A binder for this site on a bacterial cupin type-2 domain-containing protein faced a mixed surface. It had to cover leucine and methionine side chains on the target's strands while accommodating exposed backbone groups and the charged loops around them.

The target sequence was: MRAADAAPRTKPSNYPEPFASRMTGREKRALGDVFGLRNFGVNQTRLAPGAISALRHHHTKQDEFIYILQGHPTLLTDEGATALAPGMCAGFVAGSGNGHQLMNQTEDDVVYLEVGDRTPGDEGHYPDDDLQAVMRDGAWVFMHKDGTPYPSTKTP

The starting design, a helical minibinder of 66 residues, was: MSKYYKEAAKFLREKYSDEELEEYVKAMEEMGSQGFAKYTSKKYDREEANYLFIFAFEKLLEKKKR

Folding the sequences together gives this model.
Amino acid sequence: MRAADAAPRTKPSNYPEPFASRMTGREKRALGDVFGLRNFGVNQTRLAPGAISALRHHHTKQDEFIYILQGHPTLLTDEGATALAPGMCAGFVAGSGNGHQLMNQTEDDVVYLEVGDRTPGDEGHYPDDDLQAVMRDGAWVFMHKDGTPYPSTKTP
Amino acid sequence: MSKYYKEAAKFLREKYSDEELEEYVKAMEEMGSQGFAKYTSKKYDREEANYLFIFAFEKLLEKKKR
Repeated sequence: MRAADAAPRTKPSNYPEPFASRMTGREKRALGDVFGLRNFGVNQTRLAPGAISALRHHHTKQDEFIYILQGHPTLLTDEGATALAPGMCAGFVAGSGNGHQLMNQTEDDVVYLEVGDRTPGDEGHYPDDDLQAVMRDGAWVFMHKDGTPYPSTKTP
Repeated sequence: MSKYYKEAAKFLREKYSDEELEEYVKAMEEMGSQGFAKYTSKKYDREEANYLFIFAFEKLLEKKKR
């Protein structure tokens, strides 16, 4: 199948407010799910000008990989800001603590492929925001760094 | 510091004092990286906005490592 023939996800973000509103201009096509893949996710993601891939974060158990298909996003990590171009890729090892994020600071769309494993018991940590996430019963639960919940967090 | 930071610092120091650059670092700390990028993109051309972003982001990373 062509990736463009996969319907984009209808829900723009699982983040609670005030973080969900920061995710405008991101569109994900869950290619792996179209084929029923279970052990890892594969998304083709489009970032409009000004959009971000996610809040800057790192995972405790799940590896991530990205490959730039179109445009010139900025990669933000604990090592600094790096300009990326089509054909460039990056990987983020689970447990490294390296907070990462793509940001589209250009006037053109960015398109990239992202691959993430689905190892159970994962946590998401956000260096720049009062947010953390814990996988519970197959769903992400978002909370303040002190462990108190956000008011509108949905659970499956 | 990255090579991109070194390029940014060289460009910016031709236009700004160290005090002015520190004000941009504080602005990013207060509004966040996404808000800072939106703010500077409205005021400056792309090259300058990108250099300000790189400079401020890496300065804040340096502060967090202490």

All structures, and all gains, losses and neutral effects, were computed rather than measured. Each mutant carried swaps in the binder and was compared with the reference, the best design up to that point.

## Mutant 1: Lys64Arg

Lys64, on helix 4, formed a salt bridge with target Asp128 and lay near the like charge of target Arg56. Arginine made no appreciable difference in silico and was not kept. It preserved both the attraction and the repulsion, which probably explained the tie.

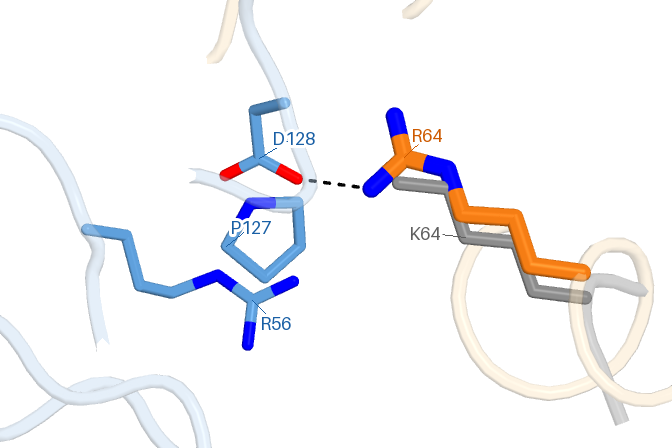
Lys64Arg is shown near target Arg56 and Asp128, with the old side chain gray, the new one orange and target residues blue. In every panel, a dashed line is a polar contact in that particular model; a bond that most other predictions lack is treated as absent in the text.

## Mutant 2: Phe53Leu

Phe53, also on helix 4, rested against target Leu76, Met103 and Gln105. The leucine mutant was predicted to bind better and became the reference. Leu53 kept the latter two contacts, while binder Tyr4 reached target Ala83, binder Arg46 met target Thr106, and binder Asn50 hydrogen-bonded to target Thr74. The smaller side chain may have let its neighbors settle closer.

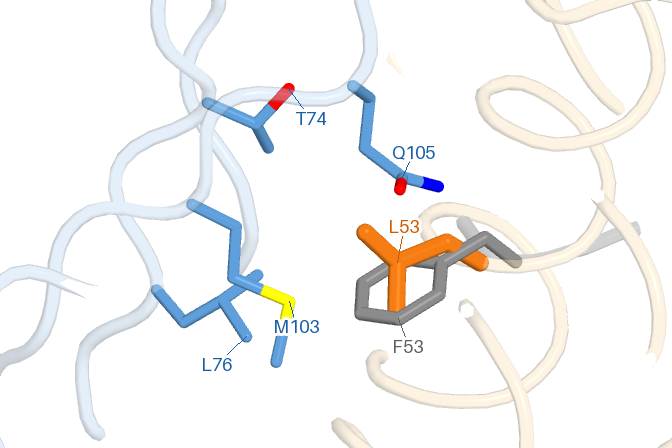
Phe53Leu is shown with target Thr74, Leu76, Met103 and Gln105.

## Mutant 3: Phe57Ile

One turn along, Phe57 covered target Arg56, Leu76, Thr77 and Gly80. Isoleucine was predicted to be severely damaging. No reliable binding arrangement emerged, perhaps because a short, branched side chain could not span the same patch as a flat ring.

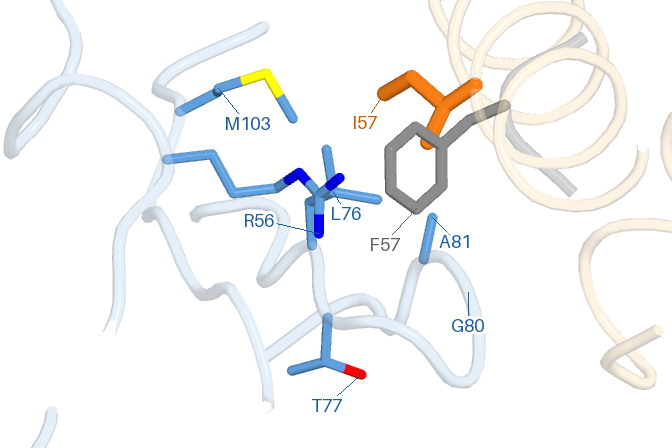
Phe57Ile is shown with target Arg56, Leu76, Thr77 and Gly80.

## Mutant 4: Glu58Phe

Glu58, on helix 4, touched target Gly80 and hydrogen-bonded to the backbone of target Ala81. With phenylalanine, the design was far less likely to bind, by the model, and its placement became uncertain. The ring's inability to make that hydrogen bond was a plausible cause.

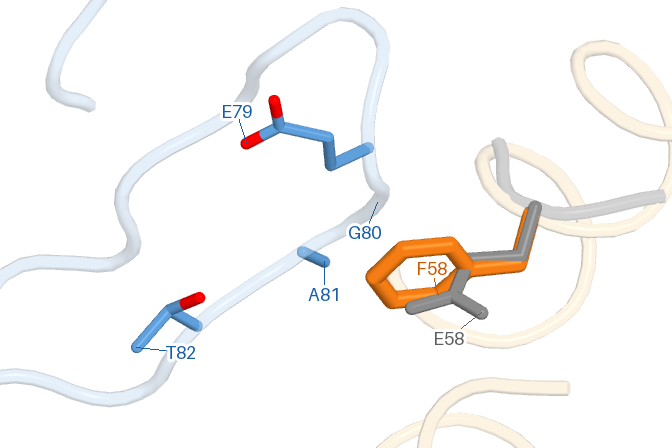
Glu58Phe is overlaid on the reference pose beside target Gly80 and Ala81.

## Mutant 5: Tyr4Gln

Tyr4 reached from helix 1 onto target Thr82 and Ala83. The glutamine mutant underperformed in silico. Gln4 only grazed target Ala81 and Thr82, suggesting that a flexible chain covered this strand less well than the ring.

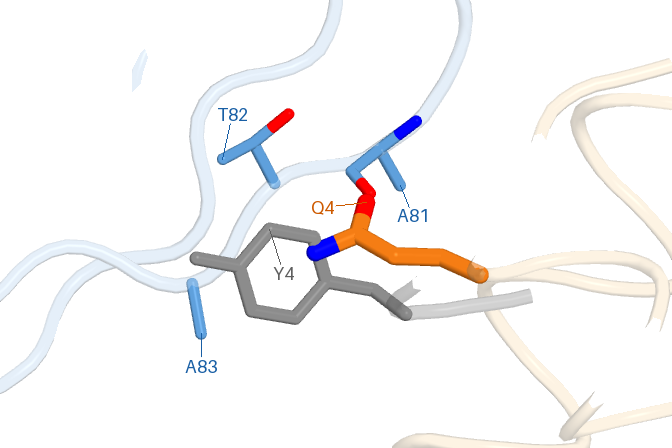
Tyr4Gln is shown with target Ala81, Thr82 and Ala83.

## Mutant 6: Leu53Trp

Leu53 contacted target Met103 and Gln105. With tryptophan there, the design was predicted to bind far worse. No dependable complex was obtained, and the indole was probably too bulky for a position where leucine had surpassed phenylalanine.

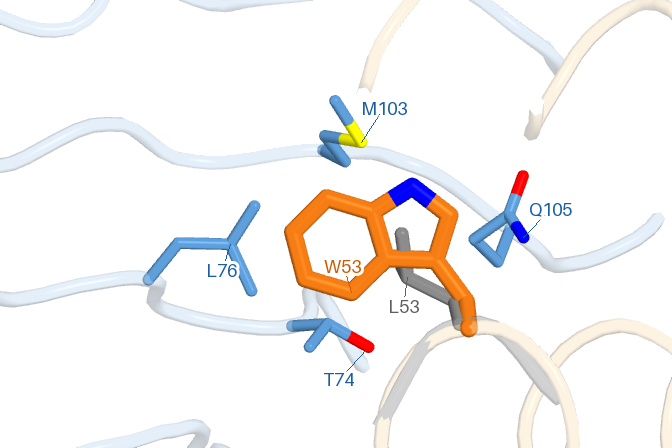
Leu53Trp is overlaid on the reference pose near target Leu76, Met103 and Gln105.

## Mutant 7: Glu58Trp

Tryptophan replaced Glu58, the partner of target Gly80 and Ala81. This mutant underperformed greatly in silico. Trp58 lay against target Glu79 and Gly80 but lacked the backbone hydrogen bond. Aromatic bulk again seemed a poor substitute for a polar contact.

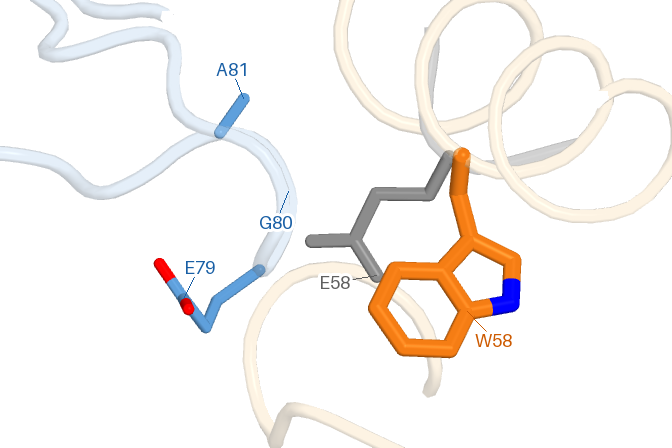
Glu58Trp is shown with target Glu79, Gly80 and Ala81.

## Mutant 8: Arg46Gly/Leu53Tyr

Arg46, on helix 4, lay along target Gln105, Thr106 and Glu107, forming a salt bridge with the last. Binder Leu53 touched target Met103 and Gln105. Together, the swaps were predicted to be highly damaging, and the binding mode was unresolved. Crowding by tyrosine or loosening of the helix by glycine could have been responsible.

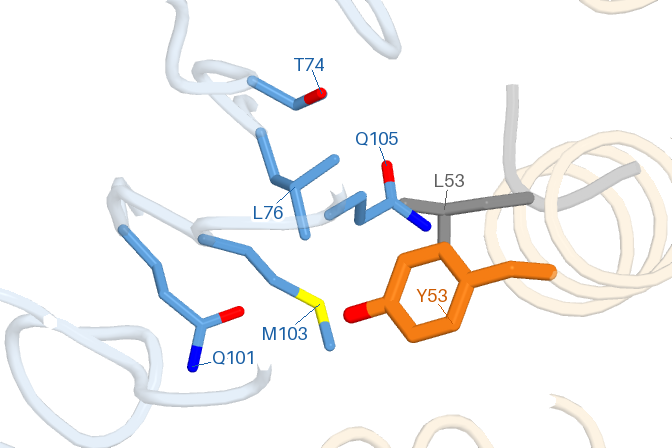
Leu53Tyr is shown with target Leu76, Gln101, Met103 and Gln105.

## Mutant 9: Leu61His

Leu61, late in helix 4, leaned on target Asp78. By the model, histidine made binding much less likely. A polar ring may have fitted this loop poorly, but there were no trustworthy contacts to establish why.

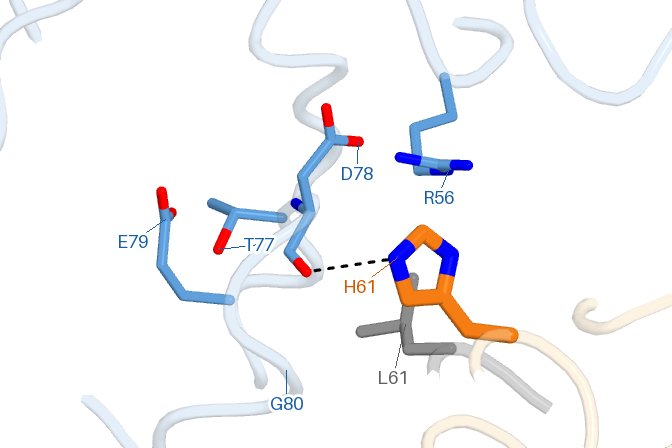
Leu61His is shown with target Arg56, Asp78 and Glu79.

## Mutant 10: Ala37Leu/Phe57Ser

Ala37, on helix 3, only brushed target Met103 and Gln105, whereas binder Phe57 spanned target Arg56, Leu76, Thr77 and Gly80. The double mutant was predicted to bind far worse and could not be placed reliably. Loss of the ring was a likely cause, given Phe57Ile, although Leu37 may have contributed.

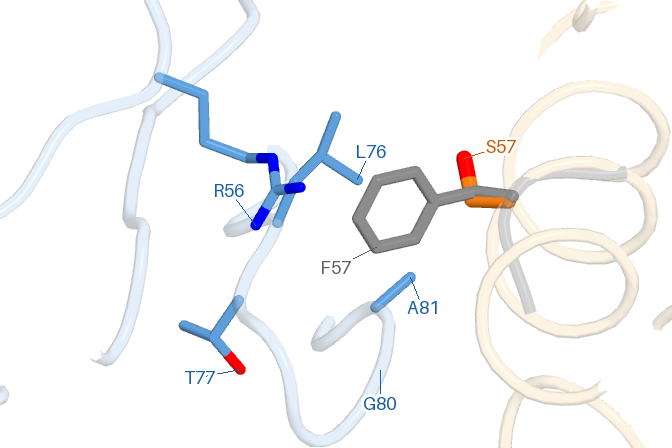
Phe57Ser is overlaid on the reference pose near target Arg56, Leu76 and Gly80.

## Mutant 11: Phe57Trp

Tryptophan replaced Phe57 over target Arg56, Leu76, Thr77 and Gly80. The mutant outperformed the reference in silico and took its place. Trp57 extended the packing to target Ala81 and hydrogen-bonded to the backbone of target Thr77. Indole apparently suited this patch by combining a broad face with an NH donor. Elsewhere, binder Ala37 and Thr40 gained hydrogen bonds to target Gln105, while binder Lys64 lost its salt bridge.

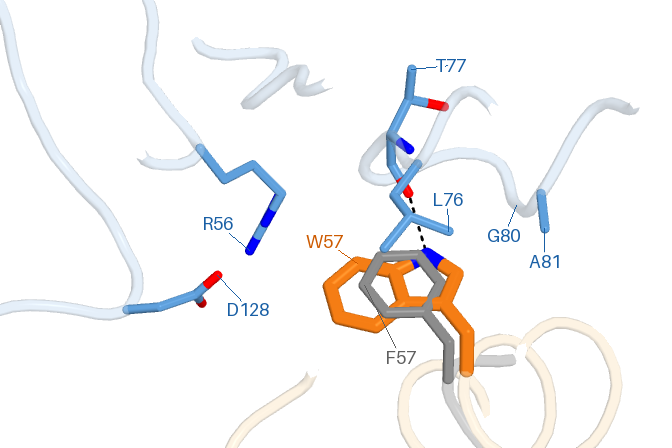
Phe57Trp is shown with target Arg56, Leu76, Thr77 and Ala81.

## Mutant 12: Ser33Pro/Glu58Asp

Ser33, on helix 3, scarcely reached target Leu76, Gln101 and Met103, while binder Glu58 engaged target Gly80 and Ala81. The pair of swaps was predicted to be advantageous, and both entered the reference. Pro33 nestled against target Leu76, Met103 and Asp128, and Asp58 preserved glutamate's contacts with a shorter chain. Binder Leu53 also reached target Leu76, although the two new hydrogen bonds to target Gln105 disappeared. Proline's nonpolar ring may have improved the packing, but neither swap was tested alone.

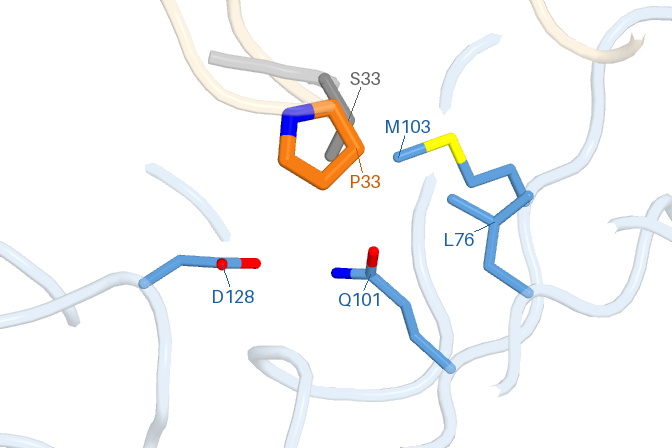
Ser33Pro is shown with target Leu76, Gln101, Met103 and Asp128.

## Mutant 13: Arg46Ala

Arg46 now touched target Pro49 and Gln105, hydrogen-bonded to the target's Thr106 backbone and paired with its Glu107. Alanine was predicted to be tolerated, without a gain, and the reference stood. Ala46 made only glancing contacts, but binder Ala37 and Ser41 formed hydrogen bonds to target Gln105. These may have compensated, or arginine's contacts may have been worth little.

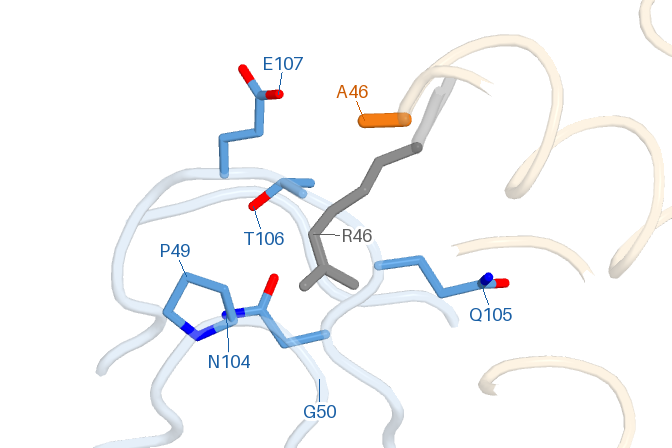
Arg46Ala is shown with target Pro49, Gln105, Thr106 and Glu107.

## Mutant 14: Leu61Val

Valine shortened Leu61, the neighbor of target Asp78. The mutant was predicted to bind about equally well and was not adopted. Val61 touched target Asp78 and Glu79, so a smaller aliphatic group appeared sufficient.

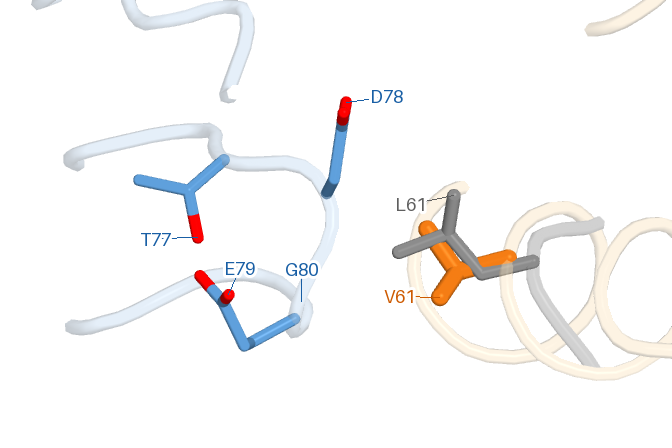
Leu61Val is shown with target Asp78 and Glu79.

## Mutant 15: Leu53Phe/Asp58Glu

Leu53 sat among target Thr74, Leu76, Met103 and Gln105, and binder Asp58 met target Gly80 and Ala81. Restoring both starting residues made binding far less likely, by the model, and left no credible pose. Perhaps the larger side chains no longer fitted alongside binder Pro33 and Trp57, though their separate effects were unknown.

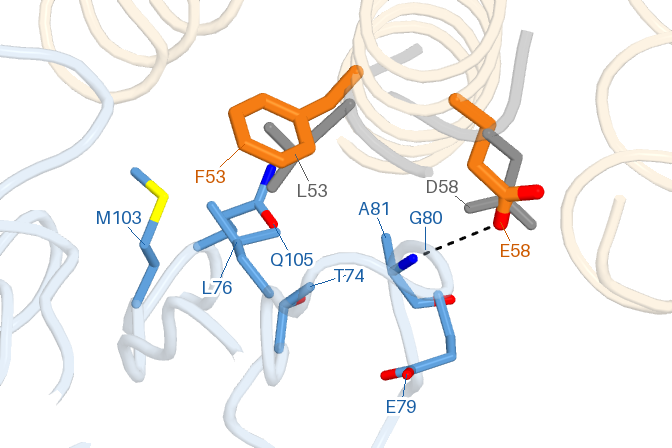
Leu53Phe/Asp58Glu is shown with target Leu76, Gly80, Ala81 and Met103.

## Mutant 16: Asn50Ser/Ile54Val

On helix 4, Asn50 hydrogen-bonded to target Thr74 and touched target Gln105, while Ile54 contacted target Ala81. Shortening both was predicted to be damaging. Val54 kept its contact, but Ser50 lost the hydrogen bond and binder Arg46 its salt bridge. Serine's shorter reach was a possible cause, not separable from the effect of valine.

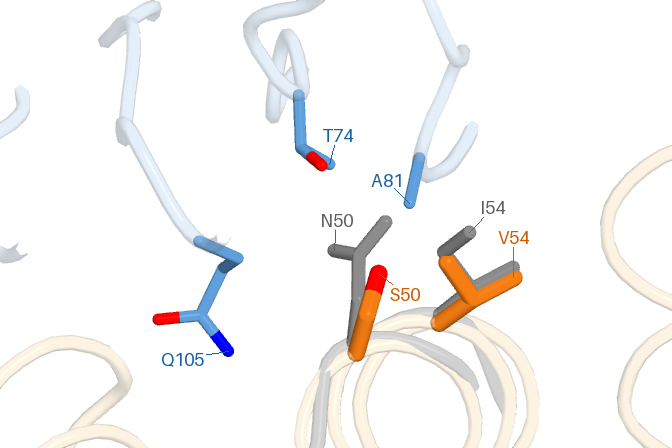
Asn50Ser/Ile54Val is shown with target Thr74, Ala81 and Gln105.

## Mutant 17: Asn50Glu

Here Asn50, the partner of target Thr74 and Gln105, was changed alone. The glutamate mutant underperformed in silico. Glu50 merely skimmed target Thr74, Ala83 and Gln105, without the hydrogen bond, suggesting that asparagine's length and neutral amide suited the position.

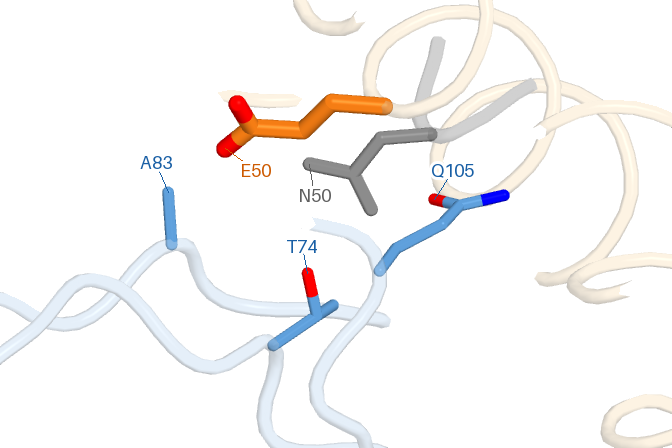
Asn50Glu is shown with target Thr74, Ala83 and Gln105.

## Mutant 18: Pro33Glu

Pro33 lay against target Leu76, Met103 and Asp128. With glutamate, the design was predicted to bind worse. Glu33 retained the first two contacts but brought its negative charge near target Asp128, probably causing repulsion.

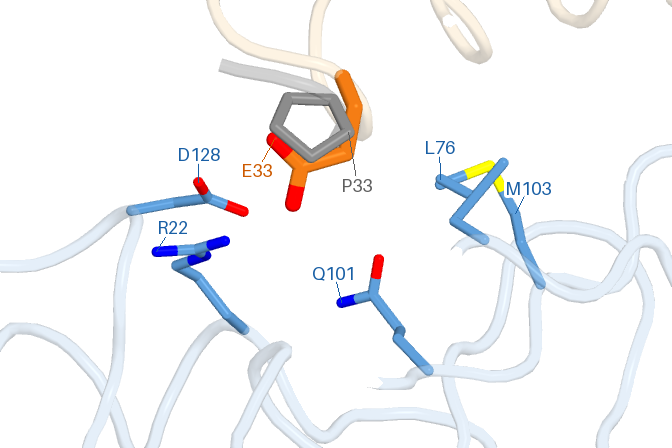
Pro33Glu is shown with target Leu76, Met103 and Asp128.

## Mutant 19: Tyr4Arg

Tyr4 still covered target Thr82 and Ala83. Arginine was predicted to be strongly damaging. Arg4 kept only the Ala83 contact, and binder Arg46 lost its hydrogen bond to target Thr106. The ring again seemed useful, though these modest changes did not explain the size of the drop.

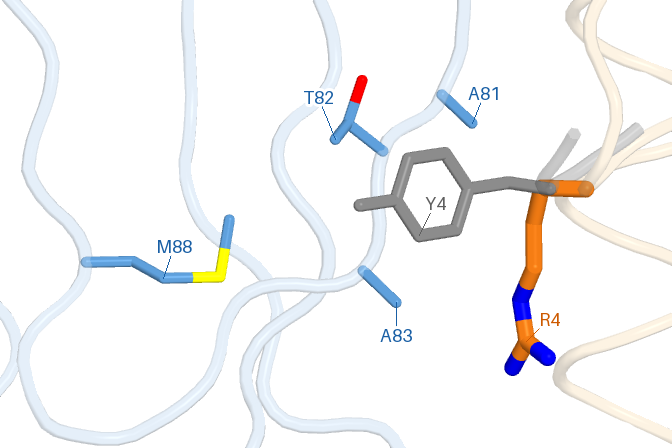
Tyr4Arg is shown with target Thr82, Ala83 and Met88.

## The resulting design

Mutant 12 was the best overall. It carried Ser33Pro/Phe53Leu/Phe57Trp/Glu58Asp and was predicted to bind far better than the starting design.

Its sequence was: MSKYYKEAAKFLREKYSDEELEEYVKAMEEMGPQGFAKYTSKKYDREEANYLLIFAWDKLLEKKKR

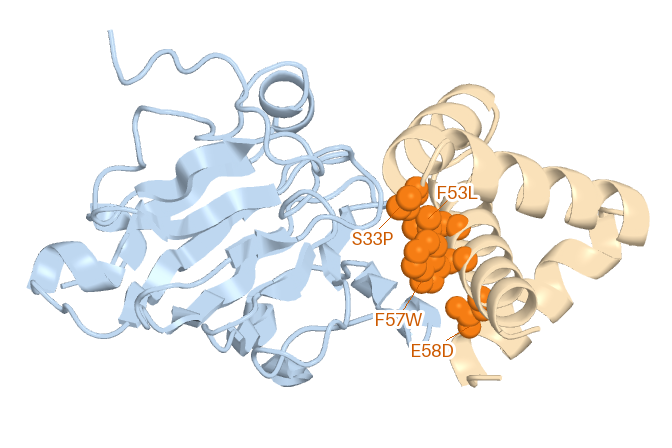
The whole complex is shown with the target pale blue, the binder pale orange and side chains that differ from the start as orange spheres.

The predictions favored closely fitted packing around target Leu76 and Met103. On the binder, this meant leucine rather than an aromatic at position 53 and a broad ring at 57, preferably tryptophan with its hydrogen bond to the target backbone. Proline at 33 was favored together with aspartate at 58, which bonded to the backbone of target Ala81. Binder Asn50 was preferred opposite target Thr74, and binder Tyr4 over target Thr82 and Ala83. Binder Gln34 hydrogen-bonded to target Arg22 but was never varied.

The binder had more latitude at positions 46, 61 and 64, where alanine, valine and arginine, respectively, were predicted to be tolerated. The predictions argued against removing the rings at 4 or 57, placing aromatics at 58 or histidine at 61, and introducing glutamate at 50 or at 33, beside target Asp128.